# Editing a minibinder against a histidine triad nucleotide-binding protein

The target is a histidine triad nucleotide-binding protein from Microbulbifer.

Target sequence: MSKPSVFSRIIAGEVEADRVFEDEQCIVIRDRAPKAPTHLLIIPKKPLVNLLDAGAEDKPLLGHLLWVAAEMGRRLELDGYRLVMNNGPDAGQTVFHMHIHLLANRKMREQDLAE

Starting binder: SNLSIEERIEIAEDVVDELQEAYDKGMDKIPDYAAALYKGVFEDLADIFEEKLGDKSLKKLIEEWAKTKSLKEKIKVAKKILEESKKLYEKLNQ

This is the structural model for those sequences.
Amino acid sequence: MSKPSVFSRIIAGEVEADRVFEDEQCIVIRDRAPKAPTHLLIIPKKPLVNLLDAGAEDKPLLGHLLWVAAEMGRRLELDGYRLVMNNGPDAGQTVFHMHIHLLANRKMREQDLAE
Amino acid sequence: SNLSIEERIEIAEDVVDELQEAYDKGMDKIPDYAAALYKGVFEDLADIFEEKLGDKSLKKLIEEWAKTKSLKEKIKVAKKILEESKKLYEKLNQ
């Protein structure tokens, strides 16, 4: 059995984080080192490592995570935002518990995608 | 909730393990968001030992950890933080 990730510890209330949303399937926290004025992390409670760890039974969860991102956009009245999921070490994943970055309130250009 | 010092040391041990796993998977740095989360875990311990013992050594180590960019070196400093936390915990139990 793998040890709980730091995100699992946050979900359990054992590590402090700035929670802005929670339901049965996920939490949303503010990033402590934001890359934009709005920088949220959308984190499933199921400890999937990343998309390669997801099975077909996880499709409703994945759809729910994107729905929650849209709900954050509505609640925070965001004009636009960028969603980023770093899938695997070559993409910069370092915490091996799936999470989606939501970045907003900063101008983000198509040419910046590889930055 | 209210975690014991021993439980907070266990969480710090898990942080060291997460850093090691990232390194073993080929990472040479960690992103700022992970660094900030892990720093918070270490700071919780440092605050407790400063309050109970007047200790400032953990805060100095955490500053070193935050300035260190290499993941390999961050692991070394995190292990020092963990080792010192265990020593301070033993001192409290004397």

Every structure and binding outcome here comes from prediction, and none has been measured.

## Round 1: Asp14Gly + Asp32Ser + Leu37Ala

After Asp14Gly + Asp32Ser + Leu37Ala, the binder likely binds more loosely than the parent, meaning the best design so far. In the parent, Asp14 on helix 1 and Asp32 on helix 2 form salt bridges with target Arg9 and Lys35, respectively. Leu37, also on helix 2, rests on a hydrophobic patch of target Val6, Phe7 and Ile10. The variant gives up both charge and nonpolar bulk, and with no reliable bound model, neither loss can be singled out.

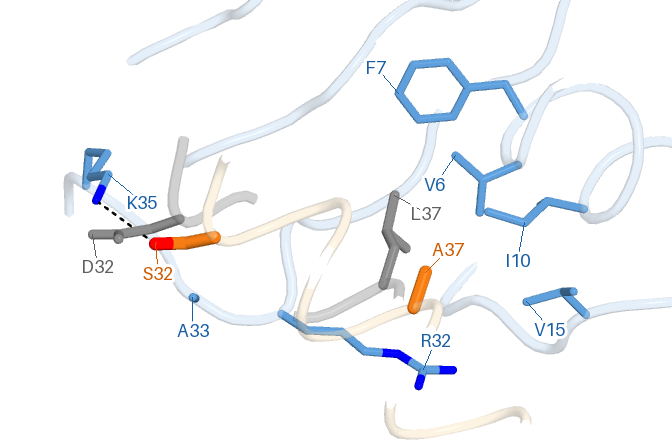
Leu37Ala and Asp32Ser near target Val6, Phe7, Ile10 and Lys35, with old side chains gray, new ones orange and target residues blue. In every panel, a dashed line is a polar contact in that particular model; the description keeps to bonds found in a majority of the models.

## Round 2: Glu18Ala + Met27Asp + Leu37Phe

As a result of Glu18Ala + Met27Asp + Leu37Phe, predicted affinity falls. The parent's Glu18, on helix 1, lies against target Ser5 and Val6 and hydrogen-bonds to the Val6 backbone, which alanine's side chain cannot do. Loop residue Met27 meets target Pro89 and Gly92, which offer aspartate no opposite charge, and phenylalanine may crowd the hydrophobic patch. The variant's placement is uncertain, so these remain possibilities.

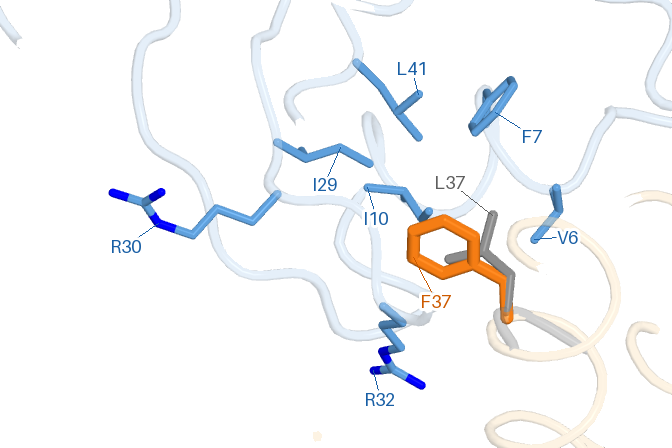
Leu37Phe with target Val6, Phe7, Ile10 and Ile29.

## Round 3: Lys25Leu

If the binder undergoes Lys25Leu, its complex is expected to form less readily. Lys25, on helix 1, leans on target Pro89 and Phe96. Leucine might seem a natural partner for those rings, but it yields no dependable docking. Perhaps the site suits a flexible chain whose charged tip can stay in water.

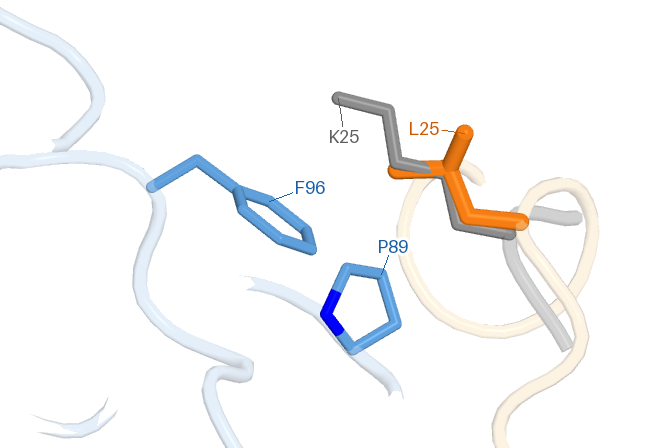
Lys25Leu beside target Pro89 and Phe96.

## Round 4: Glu18Leu + Lys29Arg + Leu37Lys

After Glu18Leu + Lys29Arg + Leu37Lys, the binder likely binds far more loosely. Loop residue Lys29 only grazes target Thr94, and arginine keeps its charge. The other edits look harsher, removing Glu18's hydrogen-bonding group and putting a charge where Leu37 meets the hydrophobic patch, though the modelled complex is too uncertain to confirm this.

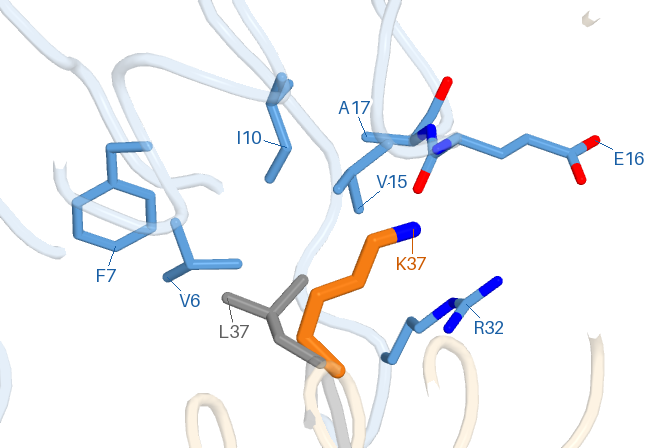
Leu37Lys, overlaid on the parent's pose, near target Val6, Phe7 and Ile10.

## Round 5: Ala36Arg

As a result of Ala36Arg, predicted affinity rises greatly. Ala36, on helix 2, simply touches target Arg32. Arginine reaches farther, forming a salt bridge with target Asp31 and a hydrogen bond to the Arg32 backbone. Binder Tyr33 also gains contact with target His39 and Leu41. These gains apparently outweigh the loss of binder Asp32's salt bridge to target Lys35 and binder Met27's contact with target Gly92. This variant becomes the parent.

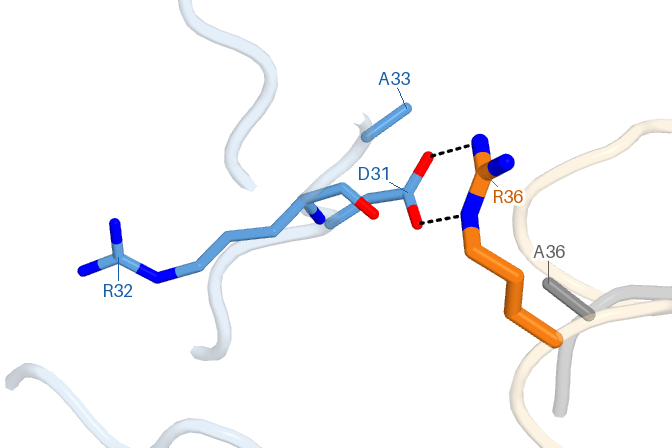
Ala36Arg with target Asp31, Arg32 and Ala33.

## Round 6: Glu18Leu + Ala22Phe + Ala34Phe

With Glu18Leu + Ala22Phe + Ala34Phe, the complex is predicted to form far less readily than the new parent's. Ala22 on helix 1 and Ala34 on helix 2 just brush target Thr94 and Val95, respectively. No clear binding mode emerges: the rings may not fit those gaps, and leucine cannot supply Glu18's hydrogen bond.

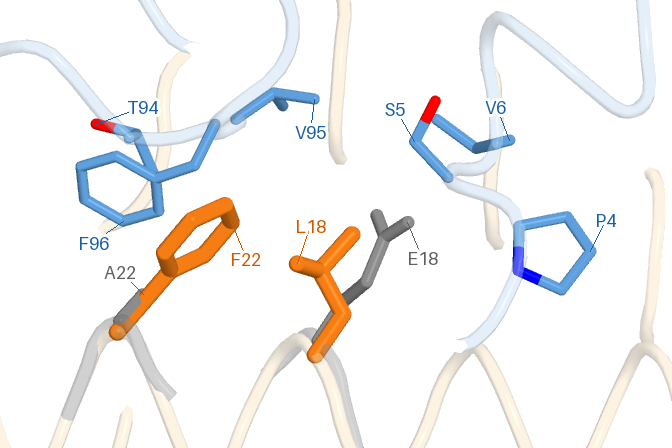
Glu18Leu and Ala22Phe, overlaid on the parent's pose, near target Ser5, Val6, Thr94 and Phe96.

## Round 7: Leu3Ile + Glu18Lys + Tyr38Gly

After Leu3Ile + Glu18Lys + Tyr38Gly, binding is predicted to be much looser. In the parent, loop residue Leu3 contacts target Glu14, while Glu18 and helix 2's Tyr38 both meet target Val6. The variant cannot be placed reliably, but a reversed charge and a missing ring could both undermine the hold on Val6.

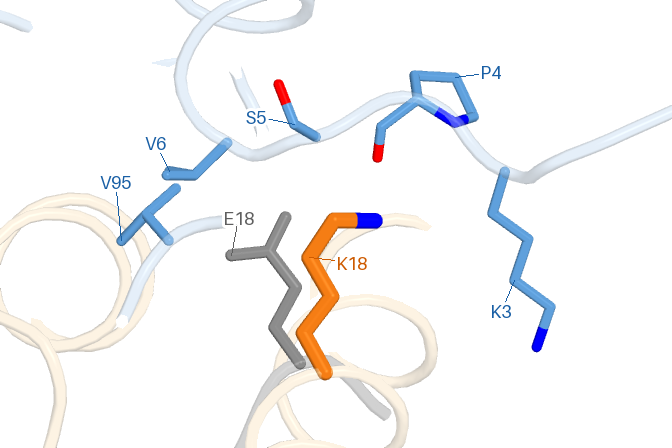
Glu18Lys, overlaid on the parent's pose, near target Lys3, Ser5 and Val6.

## Round 8: Pro31Gln

Pro31Gln costs a great deal of predicted affinity. Pro31 sits in the loop just before helix 2, against target Thr94. Proline restricts the backbone, so it plausibly shapes this loop as well as providing contact. Flexible glutamine offers no such restraint, and the bound arrangement becomes uncertain.

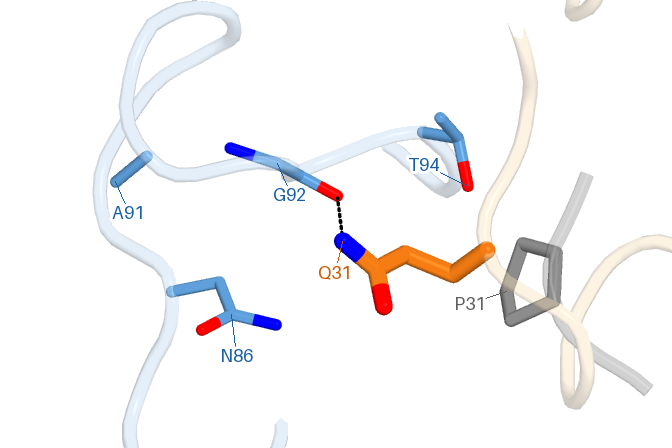
Pro31Gln with target Asn86, Ala91, Gly92 and Thr94.

## Round 9: Glu18Leu + Arg36Ser + Val41Ala

If the binder undergoes Glu18Leu + Arg36Ser + Val41Ala, the complex is expected to form much less readily. Serine cannot reproduce Arg36's salt bridge with target Asp31, alanine shortens the helix 2 side chain that meets target Val15, and Glu18's carboxylate is gone again. Without a trustworthy model, all three edits are suspects.

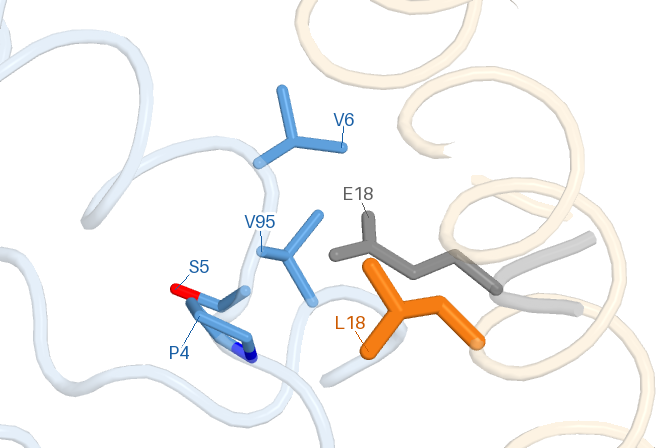
Glu18Leu beside target Pro4, Ser5, Val6 and Val95.

## Round 10: Lys25Tyr

After Lys25Tyr, the binder likely binds far more loosely. Tyrosine still lies against target Pro89 and Phe96. Elsewhere, binder Arg36 picks up target Ala33, while binder Tyr33 loses target Val95. These small shifts do not explain so large a drop. Both leucine and tyrosine remove the charge at position 25, which suggests that it may matter.

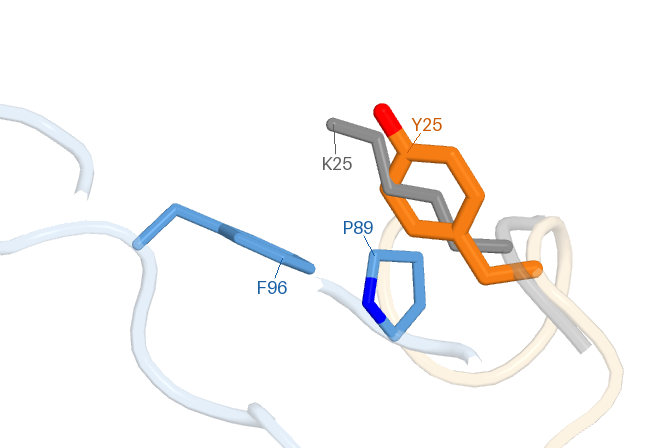
Lys25Tyr beside target Pro89 and Phe96.

## Round 11: Leu3Phe + Glu18Asn + Leu37Gln

As a result of Leu3Phe + Glu18Asn + Leu37Gln, much predicted affinity is lost. In this parent, Leu37 nestles among target Phe7, Ile10 and Ile29, probably a poor setting for a polar amide. Asparagine may fall short of the target's Val6 backbone, and phenylalanine adds bulk beside target Glu14. The variant's own contacts are unresolved.

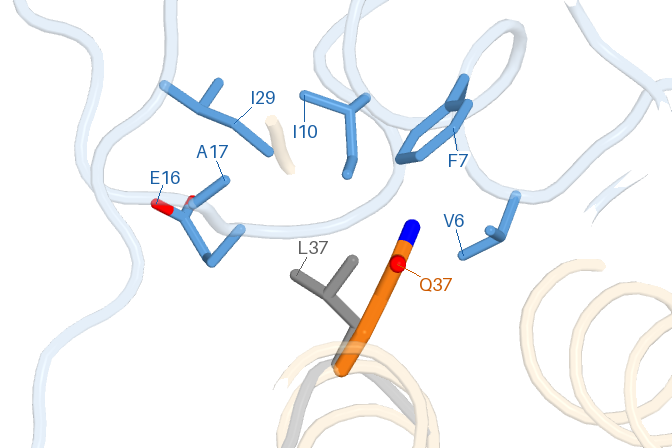
Leu37Gln, overlaid on the parent's pose, near target Phe7, Ile10 and Ile29.

## Round 12: Met27Phe + Arg36Ala + Trp65Phe

With Met27Phe + Arg36Ala + Trp65Phe, the complex is predicted to form far less readily. Phe27 extends the loop's contact from target Pro89 to Gly92, Gln93 and Thr94, while position 65, on helix 3, has no lasting target contact either way. Ala36 touches target Arg32 but loses the bridge to Asp31.

Binder Asp32 regains target Lys35, binder Ala22 replaces Ile30 against target Thr94, and binder Tyr33 loses target His39. Because round 5 isolates the benefit of Arg36, its removal is the likeliest cause. Broader contact elsewhere need not make up for a well-placed charge pair.

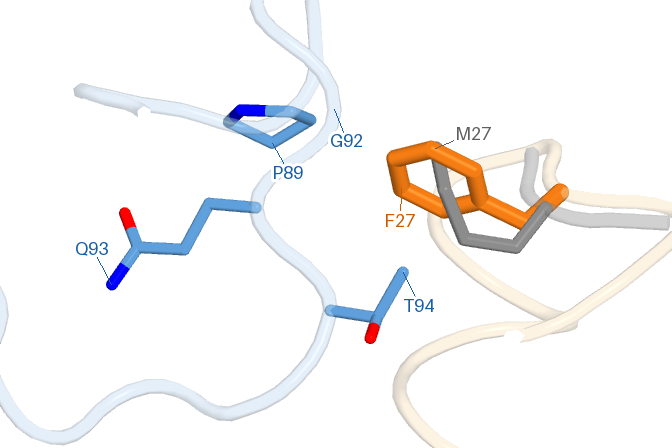
Met27Phe with target Pro89, Gly92, Gln93 and Thr94.

## Round 13: Tyr38Leu

After Tyr38Leu, the binder is expected to bind much more loosely. Tyr38 rests against target Val6, and although leucine is hydrophobic, it gives no convincing complex. The reach, flat shape or hydroxyl of tyrosine may be needed, either to meet Val6 or to support the binder's fold.

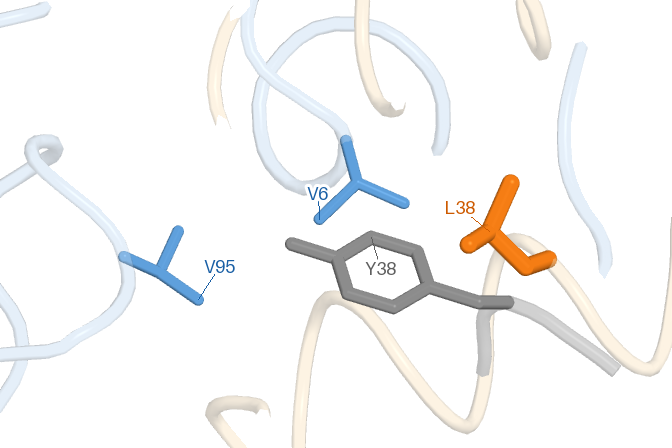
Tyr38Leu, overlaid on the parent's pose, near target Val6 and Val95.

## Round 14: Pro31Ile

As a result of Pro31Ile, predicted affinity drops sharply. Isoleucine could in principle replace proline's nonpolar contact with target Thr94, yet the variant finds no settled position. With polar and nonpolar replacements both faring badly, proline's compact ring and backbone restraint look like the important features.

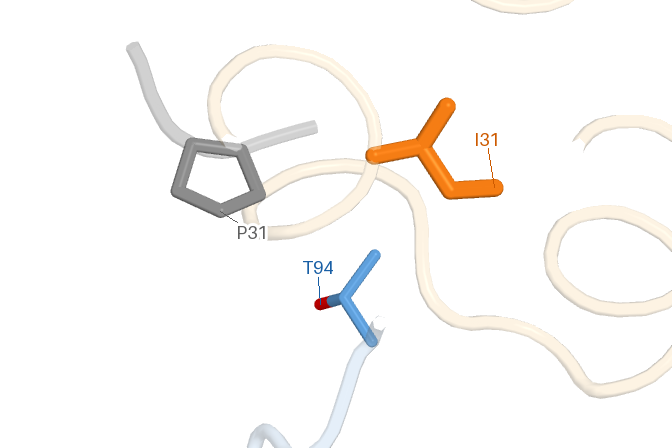
Pro31Ile, overlaid on the parent's pose, beside target Thr94.

## Round 15: Ala22Pro + Met27Val + Glu43Asp

If the binder undergoes Ala22Pro + Met27Val + Glu43Asp, its complex is expected to form more readily. Where Ala22 only skims target Thr94, Pro22 sits against both Thr94 and Phe96. Val27 keeps just a light touch on target Pro89 and Thr94, and position 43, on helix 2, makes no consistent target contact before or after. Binder Ile30 and Tyr33 lose target Thr94 and Val95, respectively, and binder Arg36 comes near the like charge of target Arg32.

Proline often disrupts helices, but here its new packing is a plausible source of the gain, although no edit is tested alone. All three carry forward into the new parent.

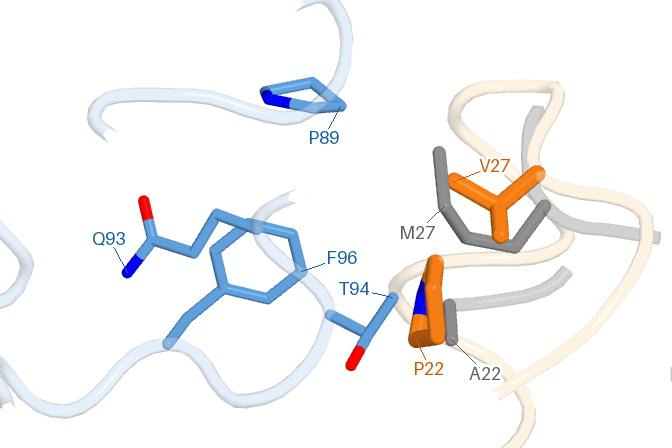
Met27Val and Ala22Pro with target Pro89, Gln93, Thr94 and Phe96.

## Round 16: Leu37Tyr

After Leu37Tyr, the binder likely binds far more loosely. Leucine fits against target Phe7, Ile10 and Ile29, whereas tyrosine leaves the docking in doubt. Smaller, polar, charged and aromatic replacements also appear in poorer variants, albeit alongside other edits, so this patch seems to prefer a medium-sized aliphatic side chain.

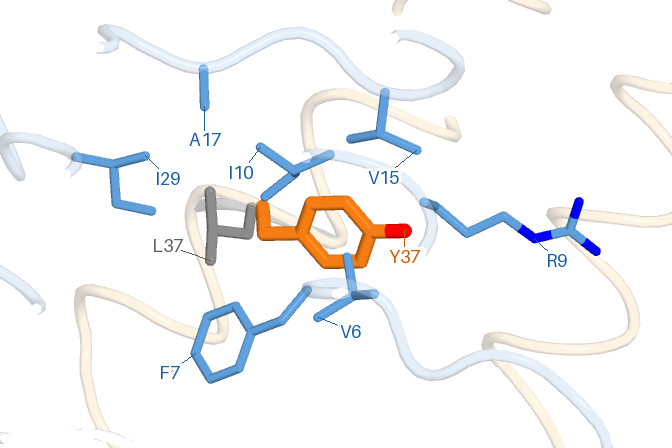
Leu37Tyr, overlaid on the parent's pose, near target Phe7, Ile10 and Ile29.

## Round 17: Glu18Thr + Glu21Phe + Pro31Gln

Glu18Thr + Glu21Phe + Pro31Gln brings a large loss of predicted affinity. The parent's Glu21, on helix 1, lies along target Phe96, but no reliable model shows whether phenylalanine could stack there. Threonine may not reach the target's Val6 backbone, and Pro31Gln, beside target Thr94, is already damaging by itself in round 8.

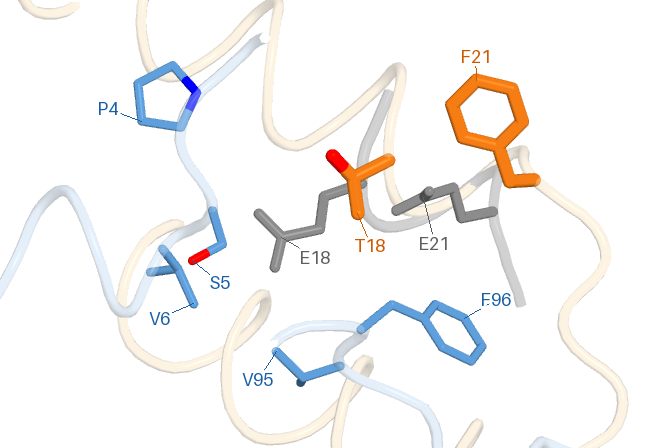
Glu18Thr and Glu21Phe, overlaid on the parent's pose, near target Ser5, Val6 and Phe96.

## What this target wants from a binder

The best design is the parent from round 15, carrying Ala22Pro + Met27Val + Ala36Arg + Glu43Asp. It is predicted to bind far better than the starting binder, and its interface is modelled with confidence.

Final binder: SNLSIEERIEIAEDVVDELQEPYDKGVDKIPDYAARLYKGVFDDLADIFEEKLGDKSLKKLIEEWAKTKSLKEKIKVAKKILEESKKLYEKLNQ

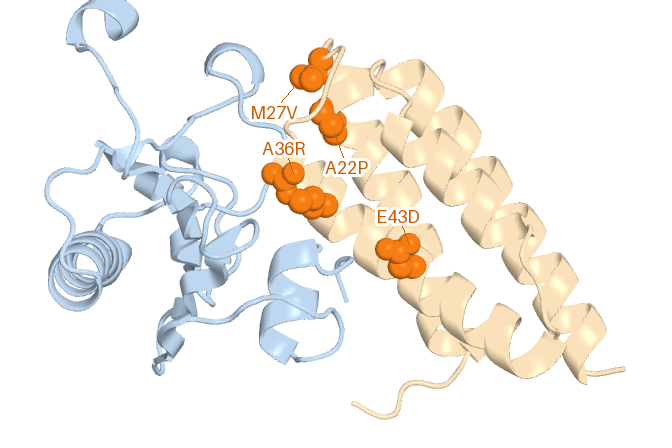
The final complex, with the target pale blue, the binder pale orange and side chains that differ from the start as orange spheres.

The predictions most clearly favor arginine at binder position 36, paired with target Asp31. Along the same helix, they favor aliphatic Leu37 against target Phe7, Ile10 and Ile29, and aromatic Tyr38 against target Val6. Binder Tyr33 is never edited but looks central, contacting target Phe7, Asp31, His39, Leu41 and His101 and hydrogen-bonding to His99.

Facing target Pro89, Thr94 and Phe96, the models prefer lysine at 25 and proline at 31, with Pro22 favored as part of its combination. Glu18 appears worth keeping for its hydrogen bond to the target's Val6 backbone, though it is never changed alone. Binder Asp14 and Asp17 retain salt bridges to target Arg9 and Lys3, whose separate value is untested.

The predictions argue against shortening Arg36, replacing Pro31, exchanging Lys25 for a hydrophobic or aromatic residue, removing the Tyr38 ring, or changing the size or polarity of Leu37.